A binder for this site on a bacterial pyridoxamine 5'-phosphate oxidase family protein faced two kinds of chemistry side by side. Strands offered exposed nonpolar side chains and backbone groups available for hydrogen bonding, while the neighbouring loops were crowded with arginines, whose charge is costly to bury without a partner. The binder was a nanobody, edited one round at a time. Every structure and outcome here reflects how a prediction model saw the interface, and none was measured in a laboratory.

Target sequence: MDLRDYFESTEGIGVLGTADAEGKVDLAIYARPHVVDDESVALIMSDRTSHDNIAANPHAAYLFVEAGKGYKGKRLYLTRTHEETDPERIEAVRRRSRKGHDRGDAPKFLVHFKVDNVRSLVGD

Starting nanobody: DVQLVESGGGLVQPGGSLRLSCAASGFISSILVMGWFRQAPGKEREFIGAIGWKVDLTYYAISERGRFTISRDNSKNTLYLQMNSLRPEDTAVYYCAAVEEVEEELSDPDNFDYWGQGTLVTVSS

Backbone model:
Amino acid sequence: MDLRDYFESTEGIGVLGTADAEGKVDLAIYARPHVVDDESVALIMSDRTSHDNIAANPHAAYLFVEAGKGYKGKRLYLTRTHEETDPERIEAVRRRSRKGHDRGDAPKFLVHFKVDNVRSLVGD
Amino acid sequence: DVQLVESGGGLVQPGGSLRLSCAASGFISSILVMGWFRQAPGKEREFIGAIGWKVDLTYYAISERGRFTISRDNSKNTLYLQMNSLRPEDTAVYYCAAVEEVEEELSDPDNFDYWGQGTLVTVSS
């Protein structure tokens, strides 16, 4: 199953690991990535620690745990390439419509990553 | 069409404990994660932590480590927040929330589709 089919058909929880310029690590729970092509993914990020970190240090890791029994999933090793800030572009990428009002005007970013490597959740 | 109702808030002295409950009803089979937020007067809504409903995951904001415990009882469709060693700065309205699919960083309230009405916790001597 290619990476796009995998993330579009598989429920689960993802964790994004980032670090600042000094290597201070942060972990946050993130959406399934949006696969752009065979070697790139994108995540919608808010103006928070993960985004600050990736601006200073482009390397990230994404750990995905599939819903259900067992320890199944993937680890993606990522390098930031560029970002988009157009609200219409960001809304076009979302998988679901929002149910409530947008309560904040905090900036959102569609951050693109090169996929450097993919490993299984457990092993390797 | 998920409904969330918090309960268990009230007045407590510093150092005391409270257990908050959040009863979920409706189409709860679609929920991936549930979480707790709080909002003190004049401040932004603050993420406390979350628990997976379909995955085995519990995640806390770093500032709440050690004093608060999130748990669930799926037989009652209920989320819990156990708060110990309460301090005046814990005074806030506490909200439970649920998300069917994470689209952004989980601690961002914009992720959450469903919200309870809130329950007030007041910590004062």
């Amino acid at each position: 199953m290619d990476l796009r089919d995998y993330f579009e058909s598989t429920e689960g929880i993802g964790v994004l690991g980032t670090a600042d310029a000094e290597g201070k690590v942060d972990l946050a729970i993130y959406a399934r990535p949006h696969v752009v092509d065979d070697e790139s993914v994108a995540l919608i990020m808010s103006d928070r620690t993960s985004h600050d970190n990736i601006a200073a240090n482009p390397h990230a890791a994404y750990l995905f745990v599939e819903a259900g029994k067992g320890y199944k999933g993937k680890r993606l090793y990522l390098t930031r390439t560029h970002e988009e800030t157009d609200p219409e572009r960001i809304e076009a990428v979302r998988r679901r419509s929002r149910k409530g009002h947008d309560r904040g005007d905090a900036p959102k970013f569609l951050v693109h990553f090169k996929v450097d490597n993919v490993r299984s959740l457990v092993g390797d | 069409d998920v409904q969330l109702v918090e309960s268990g808030g009230g007045l407590v002295q510093p150092g005391g404990s409270l257990r908050l409950s959040c009863a979920a009803s409706g189409f709860i089979s679609s929920i991936l994660v549930m979480g707790w937020f709080r909002q003190a007067p004049g401040k932004e809504r603050e993420f406390i932590g979350a628990i997976g409903w379909k995955v085995d995951l519990t995640y806390y904001a770093i500032s709440e480590r050690g004093r608060f415990t999130i748990s669930r009882d799926n037989s009652k469709n209920t989320l819990y927040l156990q708060m110990n060693s309460l301090r005046p700065e814990d005074t806030a309205v506490y909200y439970c929330a649920a998300v069917e699919e994470v689209e952004e960083e989980l601690s961002d309230p914009d992720n959450f589709d469903y919200w309870g009405q809130g329950t007030l916790v007041t910590v004062s001597s």

Numbering is sequential along each chain, not by an antibody scheme, and residues belong to the binder unless identified as the target's. At the start, V33 in CDR1 and V55 and L57 in CDR2 gathered around target I13. CDR3 ran along target A28 through A31 and set its acidic side chains against target R32, R94, R96 and K108.

Round 1 tried E103D in CDR3, where the glutamate lay against target R94 and R96 and hydrogen-bonded to the backbone of target R95. The variant ranked about level with the starting design, which remained the current lead. The aspartate kept both arginine contacts and traded the backbone bond for a salt bridge to target R94. Nearby, E104 gained a backbone bond to target A31 while V102 left target Y30, so gains and losses may have cancelled.

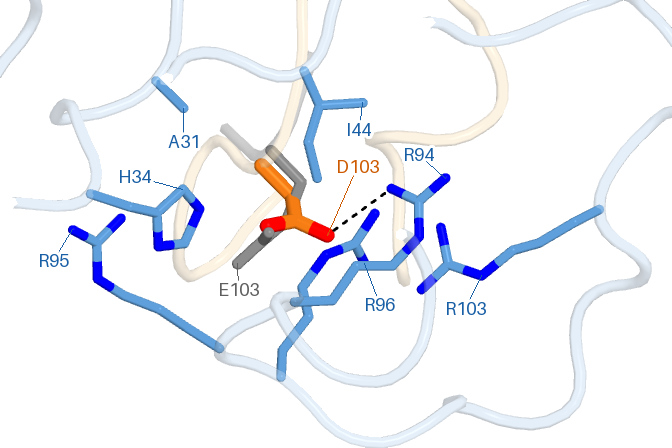
E103D near target R94, R95 and R96, with the old side chain in gray, the new one in orange and target residues in blue. In every panel, a dashed line is a polar contact in that particular model; the text counts only contacts that most of the models share.

In round 2, V33M lengthened a CDR1 side chain that rested on target I13. This design was superior by the score and became the current lead. The methionine only grazed that isoleucine, however, and K54 lost its backbone hydrogen bond to target G68. The contacts did not explain the gain.

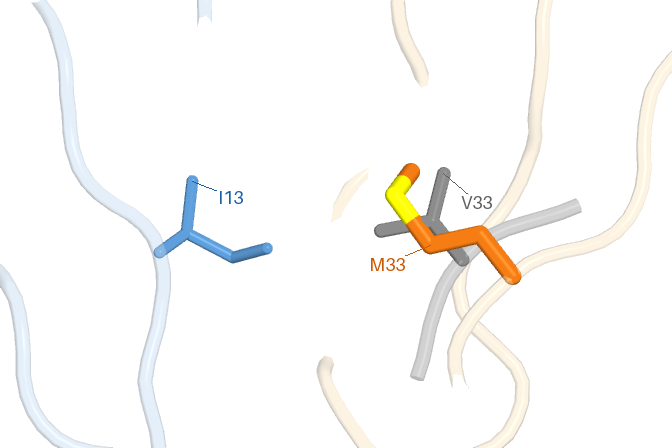
V33M beside target I13.

Round 3 returned to E103D, now alongside M33. Here the glutamate touched target R94 and R96, formed a salt bridge with the former and bonded to the backbone of target R95 and R96. Again the edit was predicted to be harmless, and it was not kept. The aspartate held only target R94, but E104 added contact with that arginine and a backbone bond to target A31, perhaps compensating for the shorter reach.

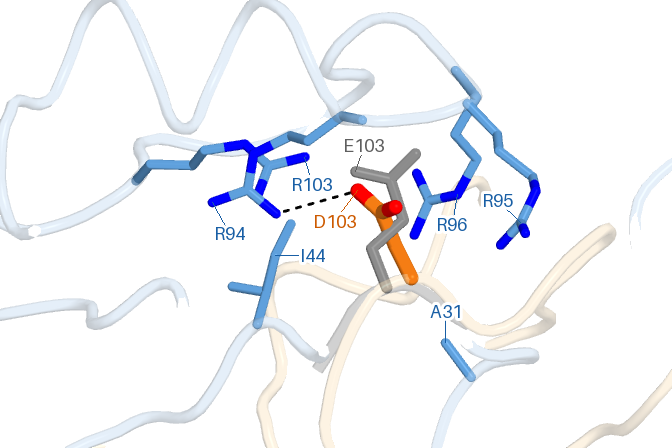
E103D in the M33 background, with target R94, R95, R96 and R103.

S107E, in round 4, put another acid into CDR3 at a serine that brushed target R48. The ranking hardly moved, and the serine stayed. Despite its complementary charge, the glutamate made no more than glancing contact with that arginine. A new salt bridge from E103 to target R103 and a backbone bond from E104 to target A31 brought no evident advantage.

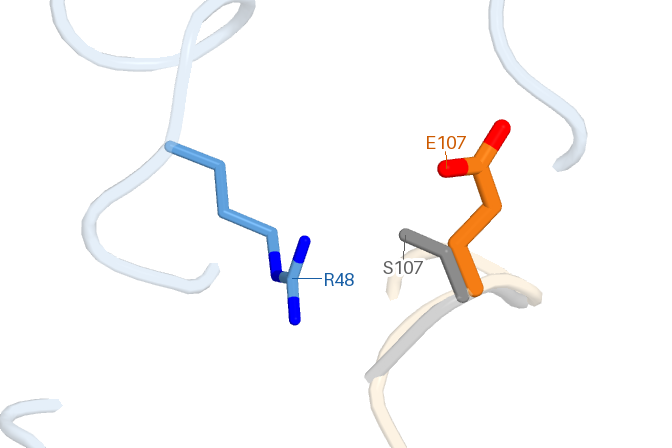
S107E beside target R48.

Round 5 introduced E105P where CDR3 lay across target A28 and Y30. The edit was predicted to destabilize the complex severely, and the nanobody could no longer be placed with confidence. Proline restricts the backbone and removes an amide hydrogen. It may have distorted the stretch in which the next residue, L106, paired with the backbone of target I29.

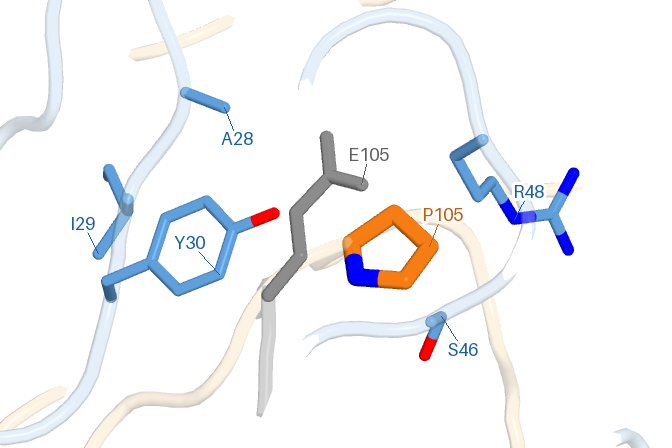
E105P with target A28, I29, Y30 and R48.

Round 6 changed that neighbour with L106W. The leucine both packed against target I29 and shared a main-chain hydrogen bond with it. The variant ranked far lower than the current lead. There was no reliable pose to inspect, but a plausible reading was that the bulky indole could not fit while the two backbones stayed paired.

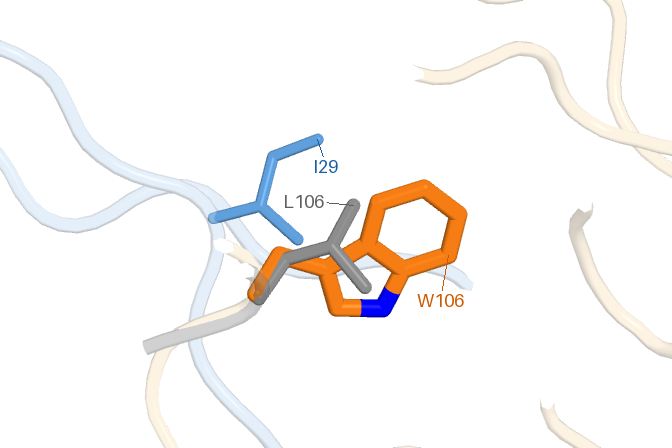
L106W beside target I29.

In round 7, D108F replaced a CDR3 aspartate that hydrogen-bonded to target S46 and formed a salt bridge with target K108. The result was inferior by the score. Phenylalanine found no lasting partner, D110 also lost its bridge to target K108, and Y59 and V102 slipped off target I29 and A31, respectively. New hydrogen bonds from K54 and E105 apparently could not offset the missing carboxylate and the looser packing.

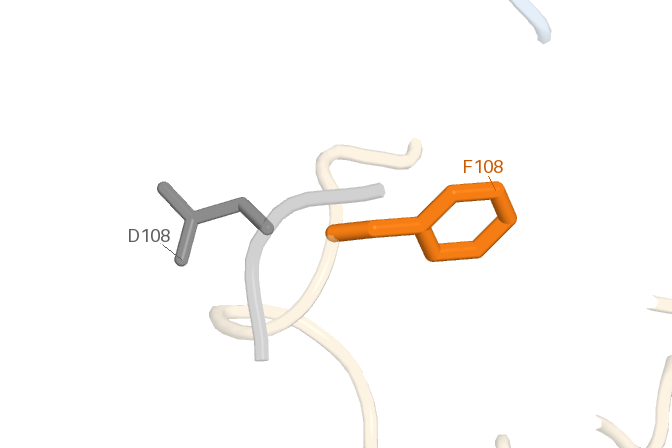
D108F, with the old binder laid onto the new pose and no target residue close enough to be drawn.

Round 8 tested E105Y at the glutamate lying over target A28 and Y30. It was predicted to be harmful, though less so than proline. The tyrosine kept both contacts and reached target R48, and CDR1 and CDR2 made some new contacts. Within CDR3, however, E103, D108 and D110 lost polar links to target R95, S46 and K108, respectively. Fitting the ring may have disturbed the loop, and both replacements at this position also removed a negative charge near target R48.

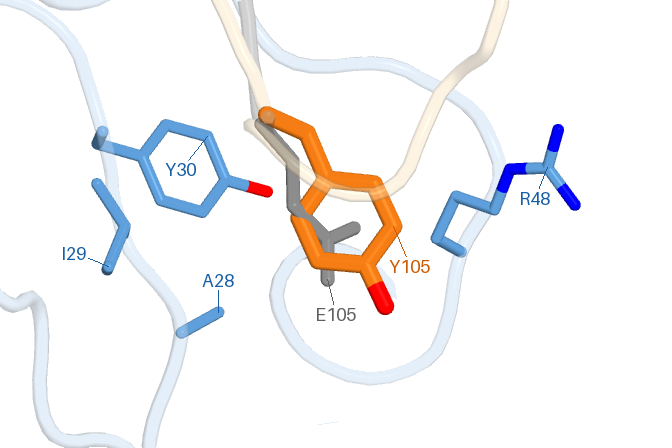
E105Y with target A28, I29, Y30 and R48.

V102D followed in round 9, placing a charge where a CDR3 valine sat against target A31. This design ranked far lower and yielded no trustworthy arrangement of the two chains. Aspartate is close to valine in size, so the likelier difficulty was stripping water from a carboxylate to set it against a nonpolar surface.

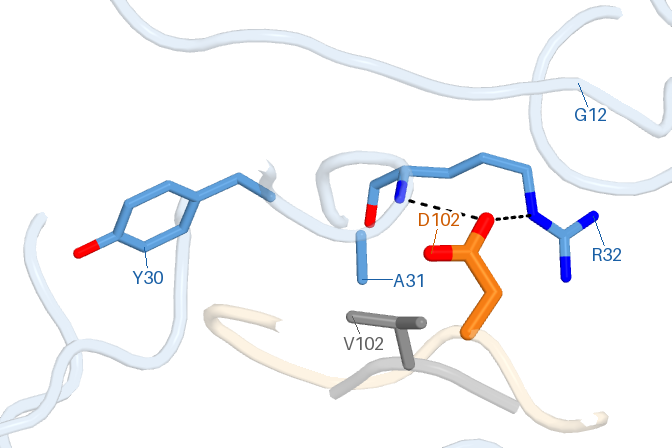
V102D with target G12, Y30, A31 and R32.

Round 10 made Y114T at the end of CDR3, where the tyrosine had no consistent contact with the target. The edit was neutral by the score and was not carried forward. Threonine made no steady contact either, suggesting that the interface depended little on this ring.

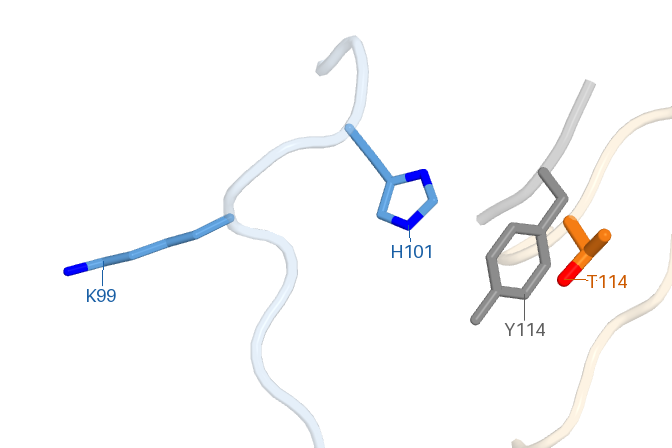
Y114T with target K99 and H101.

In round 11, V102W put a large aromatic side chain in place of the valine on target A31. The variant was inferior by the score. Yet the tryptophan spread over target I13, I29, Y30 and A31, while E103 gained a hydrogen bond to target H34 and D113 a salt bridge to target R98. These additions did not account for the decline, although the ring may have been too large to sit without strain.

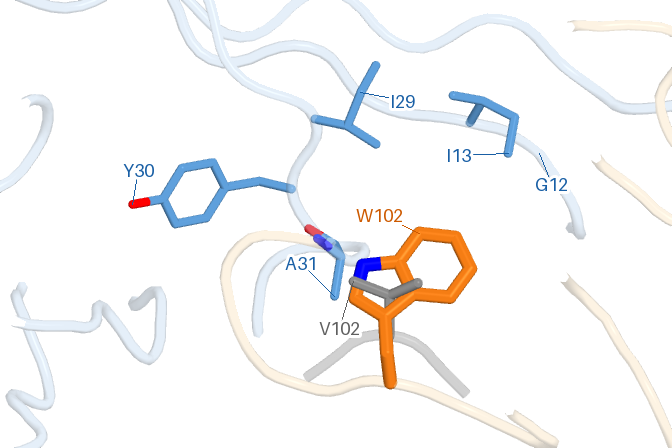
V102W among target I13, I29, Y30 and A31.

Round 12 moved to CDR2 with V55T, at a valine nestled against target I13 and A67. The change was predicted to destabilize the complex. Threonine lost the alanine contact and only skimmed the isoleucine. In CDR3, N111 and D113 gained links to target R98 as E103 lost its bond to target R95. Because threonine nearly matches valine in shape, the probable cause was a hydroxyl where the patch favored a methyl group.

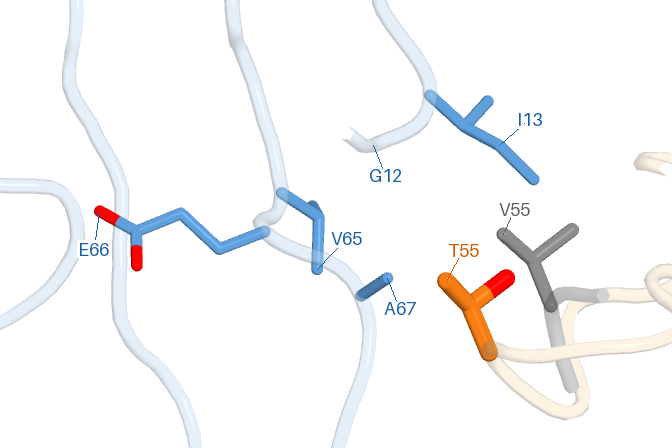
V55T with target I13, V65 and A67.

E100L, in round 13, replaced a CDR3 glutamate that formed a salt bridge with target K99. It was predicted to be harmless, and the current lead stood. The leucine had no stable contact, so the bridge had disappeared at little cost. An ion pair that competes with water often contributes little, which may have been the case here.

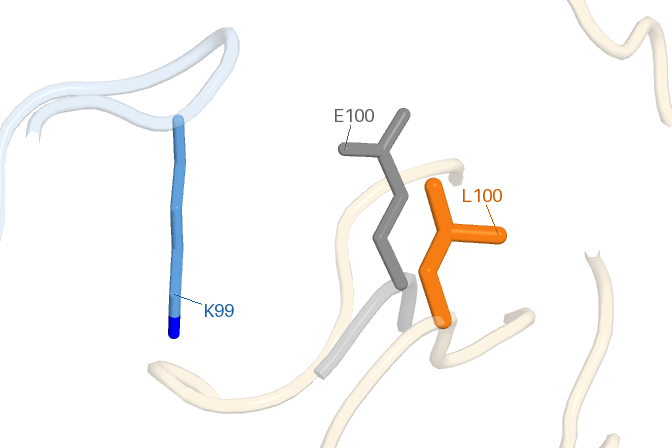
E100L beside target K99.

Round 14 tried I28T in CDR1, at an isoleucine with no persistent partner on the target. The two designs ranked about equally, and the isoleucine was retained. Threonine also stayed out of the interface, which probably explained the indifference to polarity.

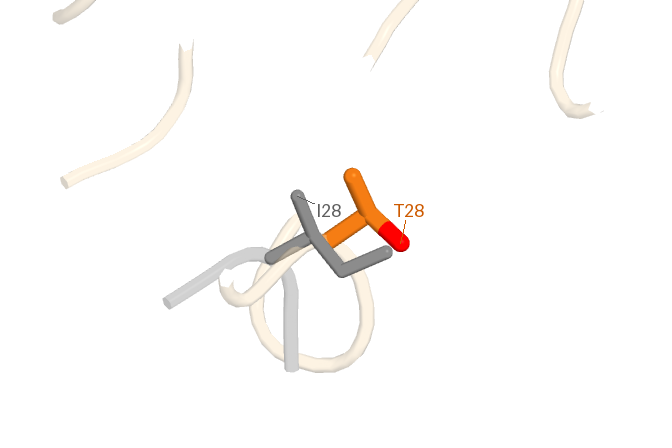
I28T, with no target residue near enough to be drawn.

In round 15, N111I altered a CDR3 asparagine whose backbone hydrogen-bonded to target R96. The variant ranked lower. Its backbone bond went to target R98 instead, E103 lost its packing on target R94 and its bond to target R95, and D110 parted from target K108. The asparagine may have supported a loop shape that a branched, nonpolar residue could not maintain.

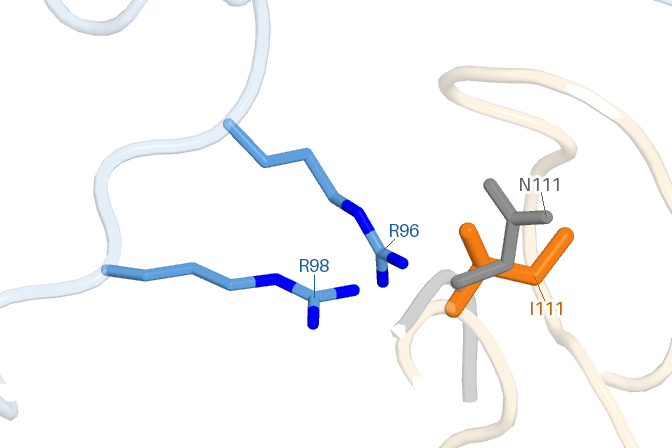
N111I with target R96 and R98.

Round 16 tested V102I, adding one carbon to the valine that touched target A31. The edit was predicted to be helpful, and it joined V33M in the current lead. Isoleucine covered target Y30 as well as A31, and E104 gained a backbone bond to that alanine. The same bond had appeared in rounds without improvement, so side-chain fit seemed the better explanation. Taken with aspartate and tryptophan, this pointed to a nonpolar space with only a little room to spare.

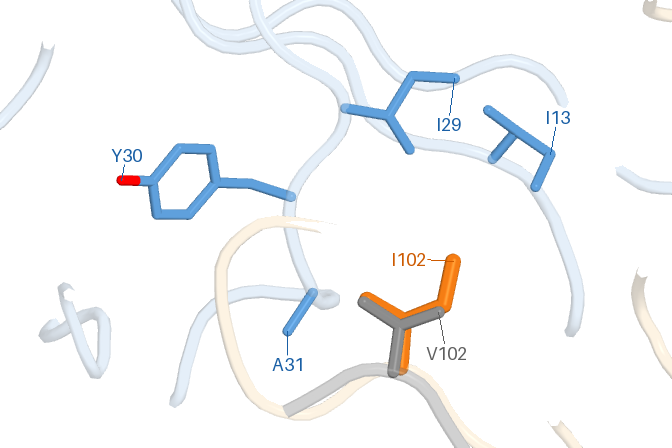
V102I among target I13, I29, Y30 and A31.

In round 17, F112L trimmed a CDR3 phenylalanine that had no regular contact with the target. The design ranked higher and took over as the current lead. The leucine itself only brushed target R98 and H101. Elsewhere, L32 met target E11, V55 reached target V65 and K54 recovered its backbone bond to target G68, while L57 left target I13 and E103 lost contacts with target R94 and R95. The benefit was probably indirect, perhaps a resettling of the loops.

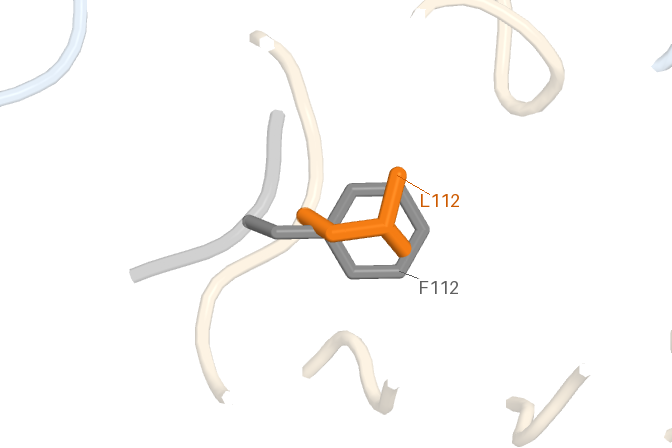
F112L, with no target residue close enough to be drawn.

Round 18 made Y59V in CDR2. The tyrosine lay along target L27, A28 and I29 and hydrogen-bonded to the backbone of target L27. This edit was predicted to be very harmful. Valine retained only the contact with target I29, and L32 came away from target E11. New contacts from M33, L57 and D108 did not make up the difference, probably because valine had neither the ring's reach nor its hydroxyl.

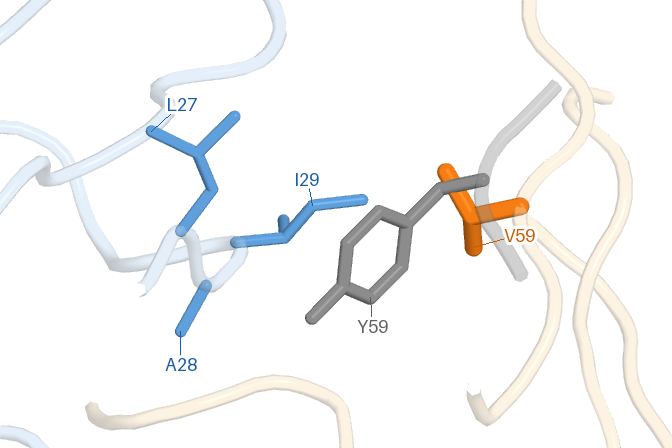
Y59V with target L27, A28 and I29.

The best design overall was V33M + V102I + F112L, which ranked far higher than the starting nanobody and had a confidently predicted interface.

Final sequence: DVQLVESGGGLVQPGGSLRLSCAASGFISSILMMGWFRQAPGKEREFIGAIGWKVDLTYYAISERGRFTISRDNSKNTLYLQMNSLRPEDTAVYYCAAVEEIEEELSDPDNLDYWGQGTLVTVSS

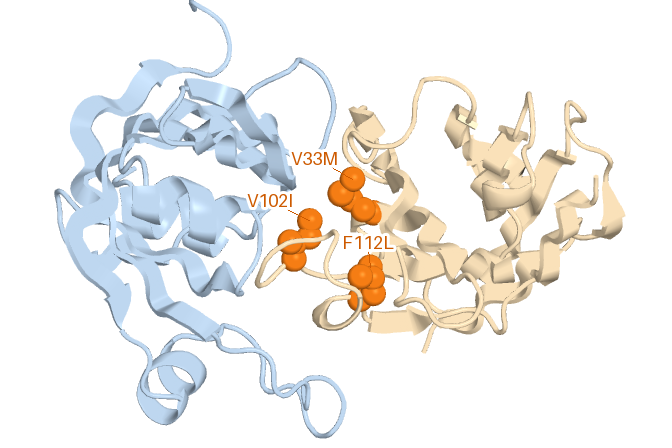
The whole final complex, with the target in pale blue, the binder in pale orange and the side chains that differ from the start as orange spheres.

The predictions favored a binder that laid CDR3 along the target's backbone, with L106 bonded to target I29 and E104 to target A31, and surrounded that pairing with well-fitted side chains. Position 102 did best with a medium-sized aliphatic residue, position 55 with a nonpolar one against target I13, V65 and A67, and position 59 with a tyrosine that could both pack and reach the backbone of target L27. Methionine at 33 and leucine at 112 were also preferred, for less clear reasons.

Around this core, the modelled interface matched the target's basic residues with acids: E101 with target R32, E103 with target R96, E104 with target R94 and K108, E105 with target R48, and D113 with target R96 and R98. Of these, only E103 and E105 were varied. The former tolerated shortening, while the latter outranked both replacements. D108 and N111 were also favored over the nonpolar residues tried, whereas removing an acid at 100, adding one at 107, or placing threonine at 28 or 114 made little difference.

The predictions argued against polar groups at 55 and 102, proline at 105, a short side chain at 59, and large aromatic rings at 102, 105, 106 and 108, even where a ring touched more of the target.